Nanobody mutations against a DUF1284 domain-containing protein

The target was a DUF1284 domain-containing protein from Rhodobacterales: MTVRLRPHHVLCSLGFEGKGYDSAFIANMANIVFGQLMAPGGEKAQVHITLEADSFCAPCPHRIGLGCASQHDIARLDAAHAQALNLRAGDTLSWGECVERVRARITPDDLDDICVGCQWLPLGMCKTAVAGLLAQT

The starting nanobody, numbered sequentially along its chain, was: EVQLQASGGGLVQAGGSLRLSCAASRSFSGFVGMGWYRQAPGKQRELVASIFSNGRTVYPDSVKGRFAISRDNAENTVYLQMNSLKPEDTAVYYCNTRLRSGQAFWGQGTQVTVSS

The predicted pose of the binder on its target:
């Protein structure tokens, strides 16, 4: 199965704890993250990197056509995440490779630079997820 | 380690009801969310209900209004009440929980079959 993700949604998937814009968004994220990516065999799921609205954005209340209402802020997050994880729009890779790039390239402290302006960063969910991933080695 | 046991499946006529239970083998803390997923032969696994640690519940449109998830915090047990069942609800139903540590537990599935 193939999931379309914006670059910053790779880390957001690891840190997802049921926070989101509304019930439809949260249900969609839970289905993709908990039911597919983090389920048994999910490491083999194919991820297509996009700079347009992705699989998470389908029910997003901020969606405007192929983008989101906060496209400028989202584009900045995408660029920082893409650089940090060496991702390009149009890339296709497994979810397992996405996770390995996070493990190989990202520390919890790096998120202060990569996730500037993210409304969820102060909650610490993504930093905790990255720290947990690094501890597995 | 924590194991989840799903039960309560079976054969039911269309329009009927079933209640699924998902019990943990031992207590655990730090959960982010618990949920029910289903998978019919040849189809992707899909969410049918989730309940998060703050008590919020979410459902896809296909079951909203017919299914209700609830949780017994003292027993780390989650339930799925399924009403007005349809043949398209036929699937193996799985429960899971995800902890803040990133660890996830999945139950063995229970078969639900809805005859027309």

All structures and binding effects described here were computed, so however plausible, they remain predictions and not measurements.

Step 1. V58Q, in CDR2, was predicted to weaken binding greatly. The valine had rested against target S23, I26 and A27, a largely nonpolar stretch of helix. A longer, polar glutamine probably suited that surface poorly, though the variant gave no reliable pose to inspect.

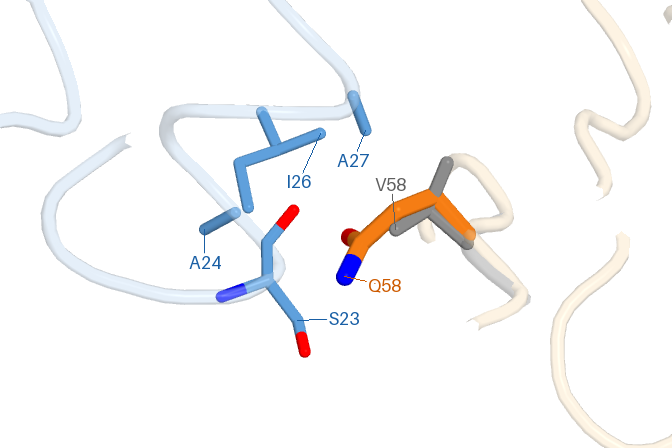
V58Q laid onto the earlier design's pose near target S23, A24, I26 and A27, with the old side chain gray, the new one orange and target residues blue. Each close-up shows one of several predicted models, with close polar atoms joined by dashes; only those that persist from model to model count as bonds in the text.

Step 2. With F52Y, also in CDR2, predicted binding was weaker than for the starting design. The phenylalanine had lain against target F16, E17, G18, I26 and F34. Tyrosine could not be placed with confidence, but its hydroxyl may have lacked room or a polar partner there.

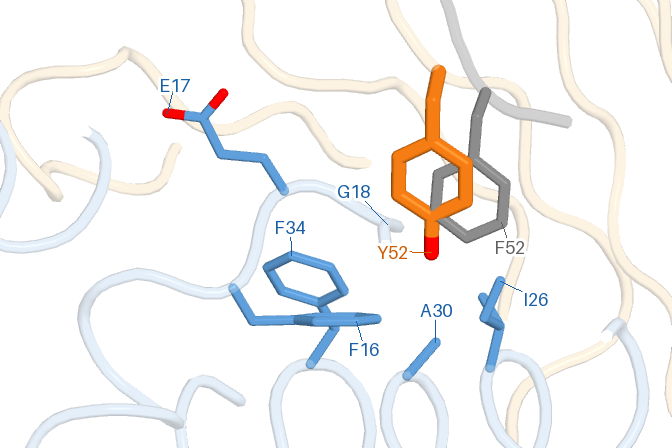
F52Y beside target F16, E17, G18, I26, A30 and F34.

Step 3. R100K, in CDR3, left computed binding about level and was not kept. Arginine had formed a salt bridge with target E17, whereas lysine only grazed E17, T128 and A129. Keeping a positive charge nearby may have been enough.

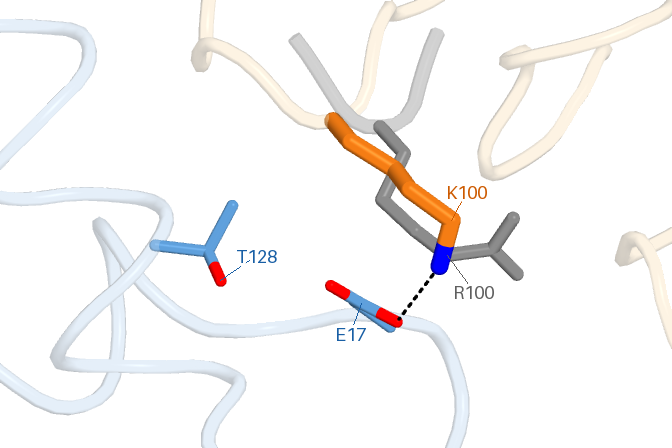
R100K with target E17 and T128.

Step 4. The calculation strongly disfavored V58L. Valine's fit against target S23, I26 and A27 gave way to an uncertain pose. Since leucine is also hydrophobic, its extra length or different branching was the likely problem.

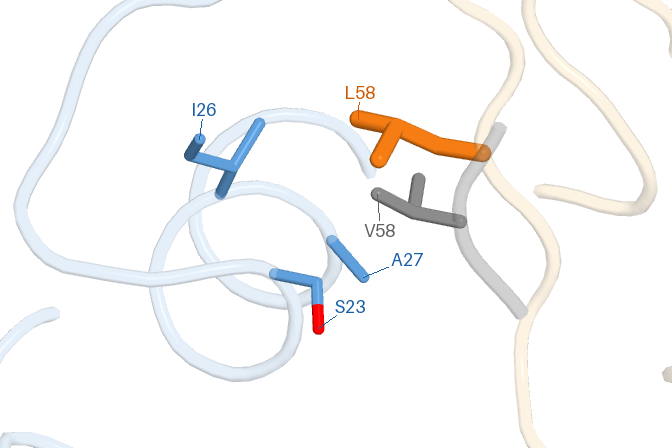
V58L next to target S23, I26 and A27.

Step 5. G102V, in CDR3, was predicted to strengthen binding and became the running best. Glycine had made no lasting contact, but valine reached target A129 and L133, and binder W106 gained a hydrogen bond to the backbone of target M38. Covering nonpolar helix surface with a small hydrophobic group plausibly supplied the benefit.

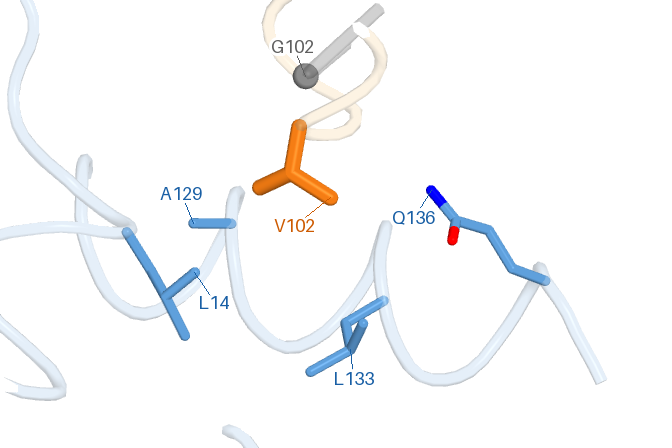
G102V among target L14, A129, L133 and Q136.

Step 6. Computed binding fell sharply with V58W, made on the new running best. No dependable pose emerged, and the indole was presumably too large for the space valine occupied against target S23, I26 and A27.

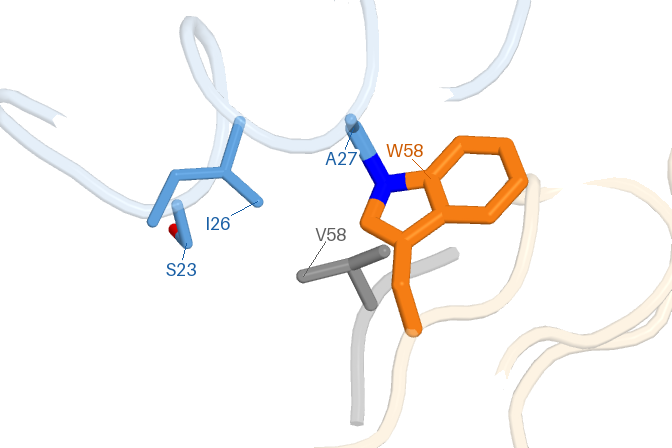
V58W alongside target S23, I26 and A27.

Step 7. R56S, in CDR2, made little difference to predicted binding and was set aside. Arginine had leaned on target I26, while the short serine held no consistent contact. That packing apparently contributed little.

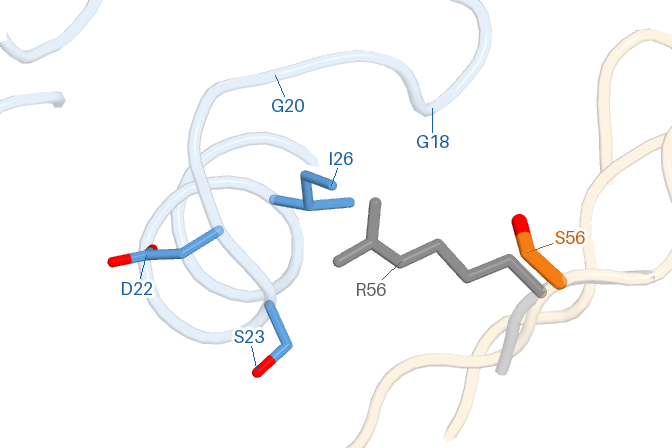
R56S near target G18, G20, D22, S23 and I26.

Step 8. The CDR3 mutation S101F was predicted to bind worse than the running best. The backbone hydrogen bond to target Q136 survived, and the ring added packing on target T128 and G132. Binder N96 also gained a hydrogen bond to the backbone of target F34, and binder Q103 met target M38. However, binder V102 lost target A129, so the ring may have shifted the loop at the expense of a more useful contact.

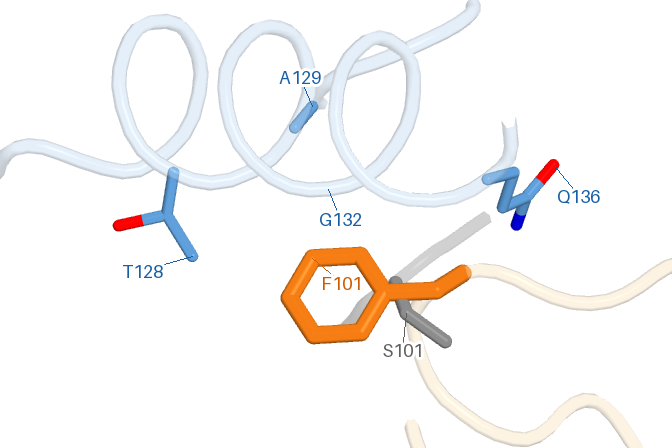
S101F with target T128, A129, G132 and Q136.

Step 9. G33A, in CDR1, was favored by the calculation and joined G102V in the running best. Where glycine had made no stable contact, the new methyl group met target F34. Filling a small gap beside that ring seemed to outweigh the loss of the hydrogen bond from binder W106 to the target M38 backbone.

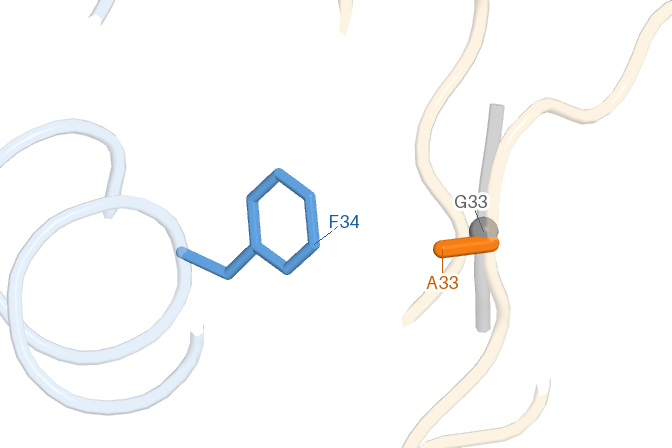
G33A beside target F34.

Step 10. Predicted binding went down with R100L. In the running best, arginine lay against target E17 and T128, while leucine merely brushed these and A129. Lysine had made similarly faint contacts without a penalty, which pointed to the lost charge as the cause.

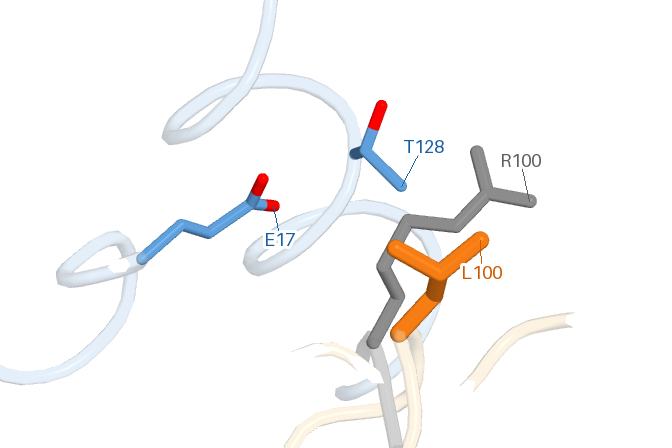
R100L near target E17 and T128.

Step 11. F52P was predicted to bind far worse. Proline gave up the packing on target F16, I26 and F34 and scarcely reached E17 and G18, and binder R56 came off target I26. Binder W106 gained contact with target F34 and a hydrogen bond to the target M38 backbone, but these evidently could not replace the aromatic ring. Proline may also have strained the CDR2 backbone.

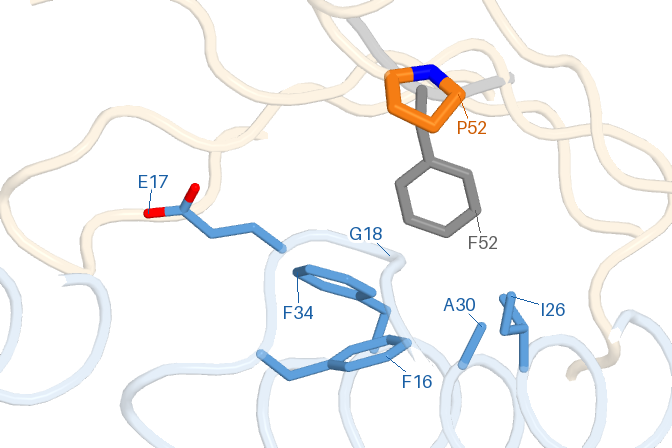
F52P among target F16, E17, G18, I26, A30 and F34.

Step 12. A33L made predicted binding much weaker. Leucine touched target F34 as alanine had, but binder F52 lost its own contact with that residue. The gap seemed to hold a methyl group and little more, with leucine crowding out its neighbor.

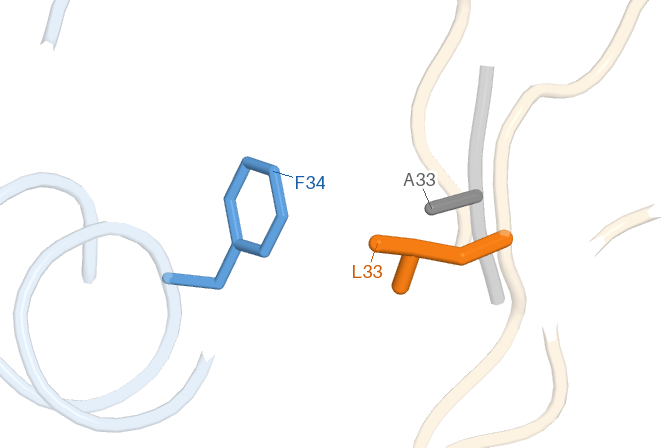
A33L next to target F34.

Step 13. With R56K, computed binding was essentially unchanged, and the running best kept arginine. Lysine preserved the packing on target I26 and added a hydrogen bond to target S23. Taken with the serine result, this suggested a permissive position where a polar contact earned little over contact with water.

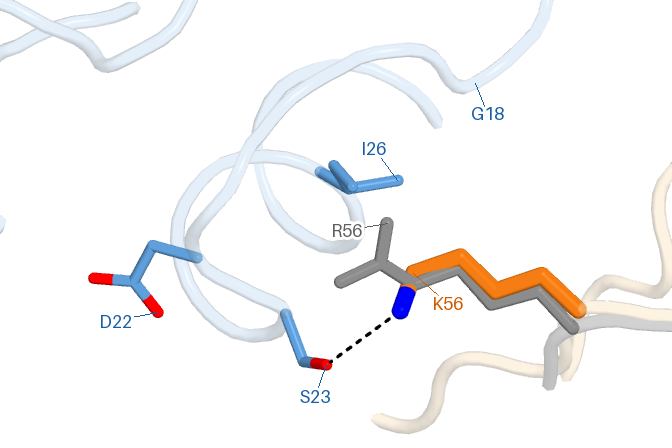
R56K with target G18, D22, S23 and I26.

Step 14. R100Y was disfavored by the calculation. Tyrosine lay on target G132 in place of arginine's partners, E17 and T128, and binder R98 lost contact with target M38. As with leucine, a neutral side chain appeared to be a poor substitute near the glutamate.

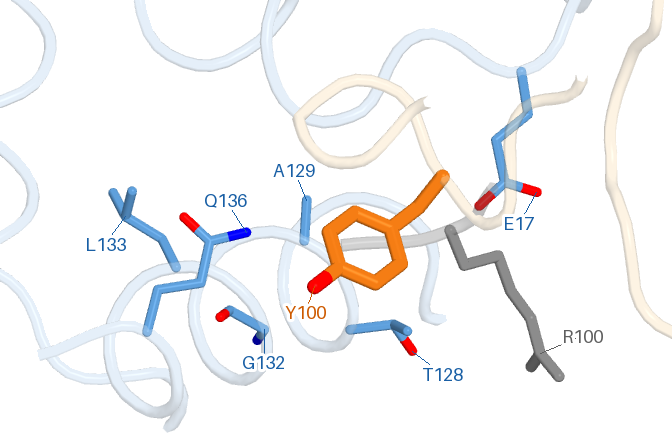
R100Y amid target E17, T128, A129, G132, L133 and Q136.

Step 15. Computed binding went up with R98I, in CDR3, and it was carried into the running best. Isoleucine packed on target F34 and M38 just as arginine had, probably suiting these nonpolar partners better because it buried no charge. Binder A104 now reached target M38 too, and binder W106 regained its hydrogen bond to that residue's backbone, although binder V102 lost a contact with target L14.

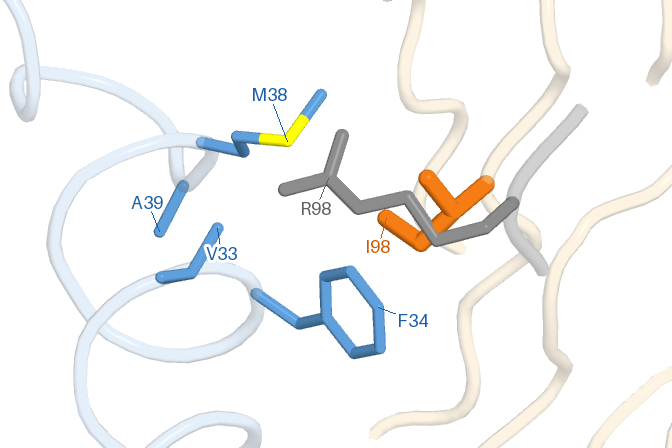
R98I beside target V33, F34, M38 and A39.

Step 16. F52N was predicted to weaken binding and was dropped. Asparagine touched target G18 and hydrogen-bonded to its backbone, but abandoned F16, E17, I26 and F34. Binder W106 added packing on target M38, yet neither gain seemed to make up for the broad nonpolar contact of phenylalanine.

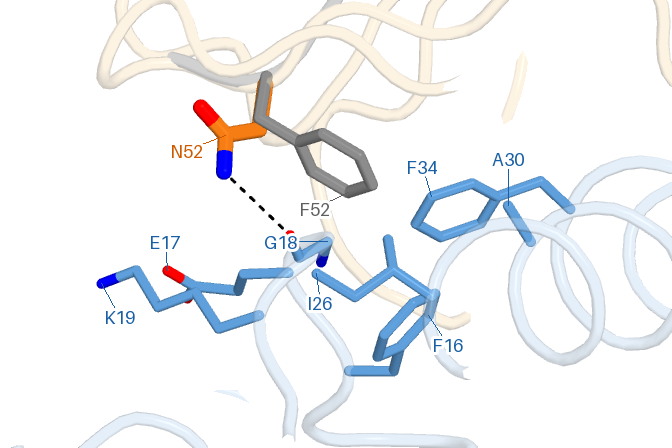
F52N near target F16, E17, G18, K19, I26, A30 and F34.

The best design overall carried G33A/R98I/G102V and was predicted to bind far better than the start, with moderate confidence in the modelled interface.

Its sequence was: EVQLQASGGGLVQAGGSLRLSCAASRSFSGFVAMGWYRQAPGKQRELVASIFSNGRTVYPDSVKGRFAISRDNAENTVYLQMNSLKPEDTAVYYCNTILRSVQAFWGQGTQVTVSS

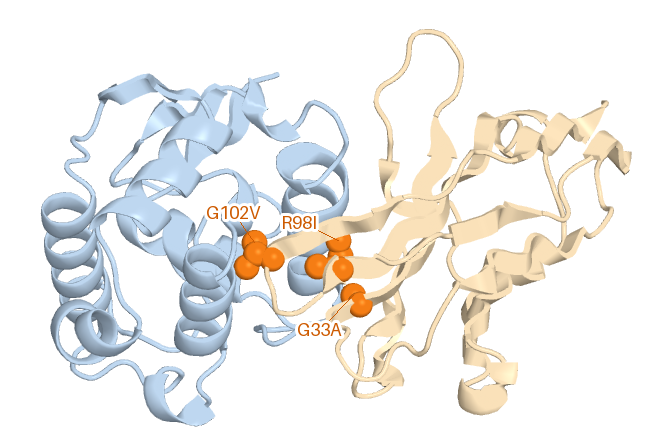
The whole final complex, with the target pale blue, the binder pale orange and the side chains that differ from the start as orange spheres.

Against this target, the predictions favored closely fitted hydrophobic side chains, especially around target F34. On the binder, that meant phenylalanine at 52, alanine at 33, and isoleucine at 98, which also reached target M38. Valine was preferred at 58, against target S23, I26 and A27, and at 102, against target A129. Position 100 did best with a positive charge near target E17, while 56 accepted arginine, lysine or serine. Binder framework residues Y37, L47 and W106 extended the modelled interface across target A27 to P40, but were never varied.

The calculations argued against larger side chains at binder positions 33 and 58, phenylalanine at 101, neutral replacements at 100, and every replacement tried at 52, even tyrosine. New contacts alone were a poor guide, since they often came at the cost of packing already in place.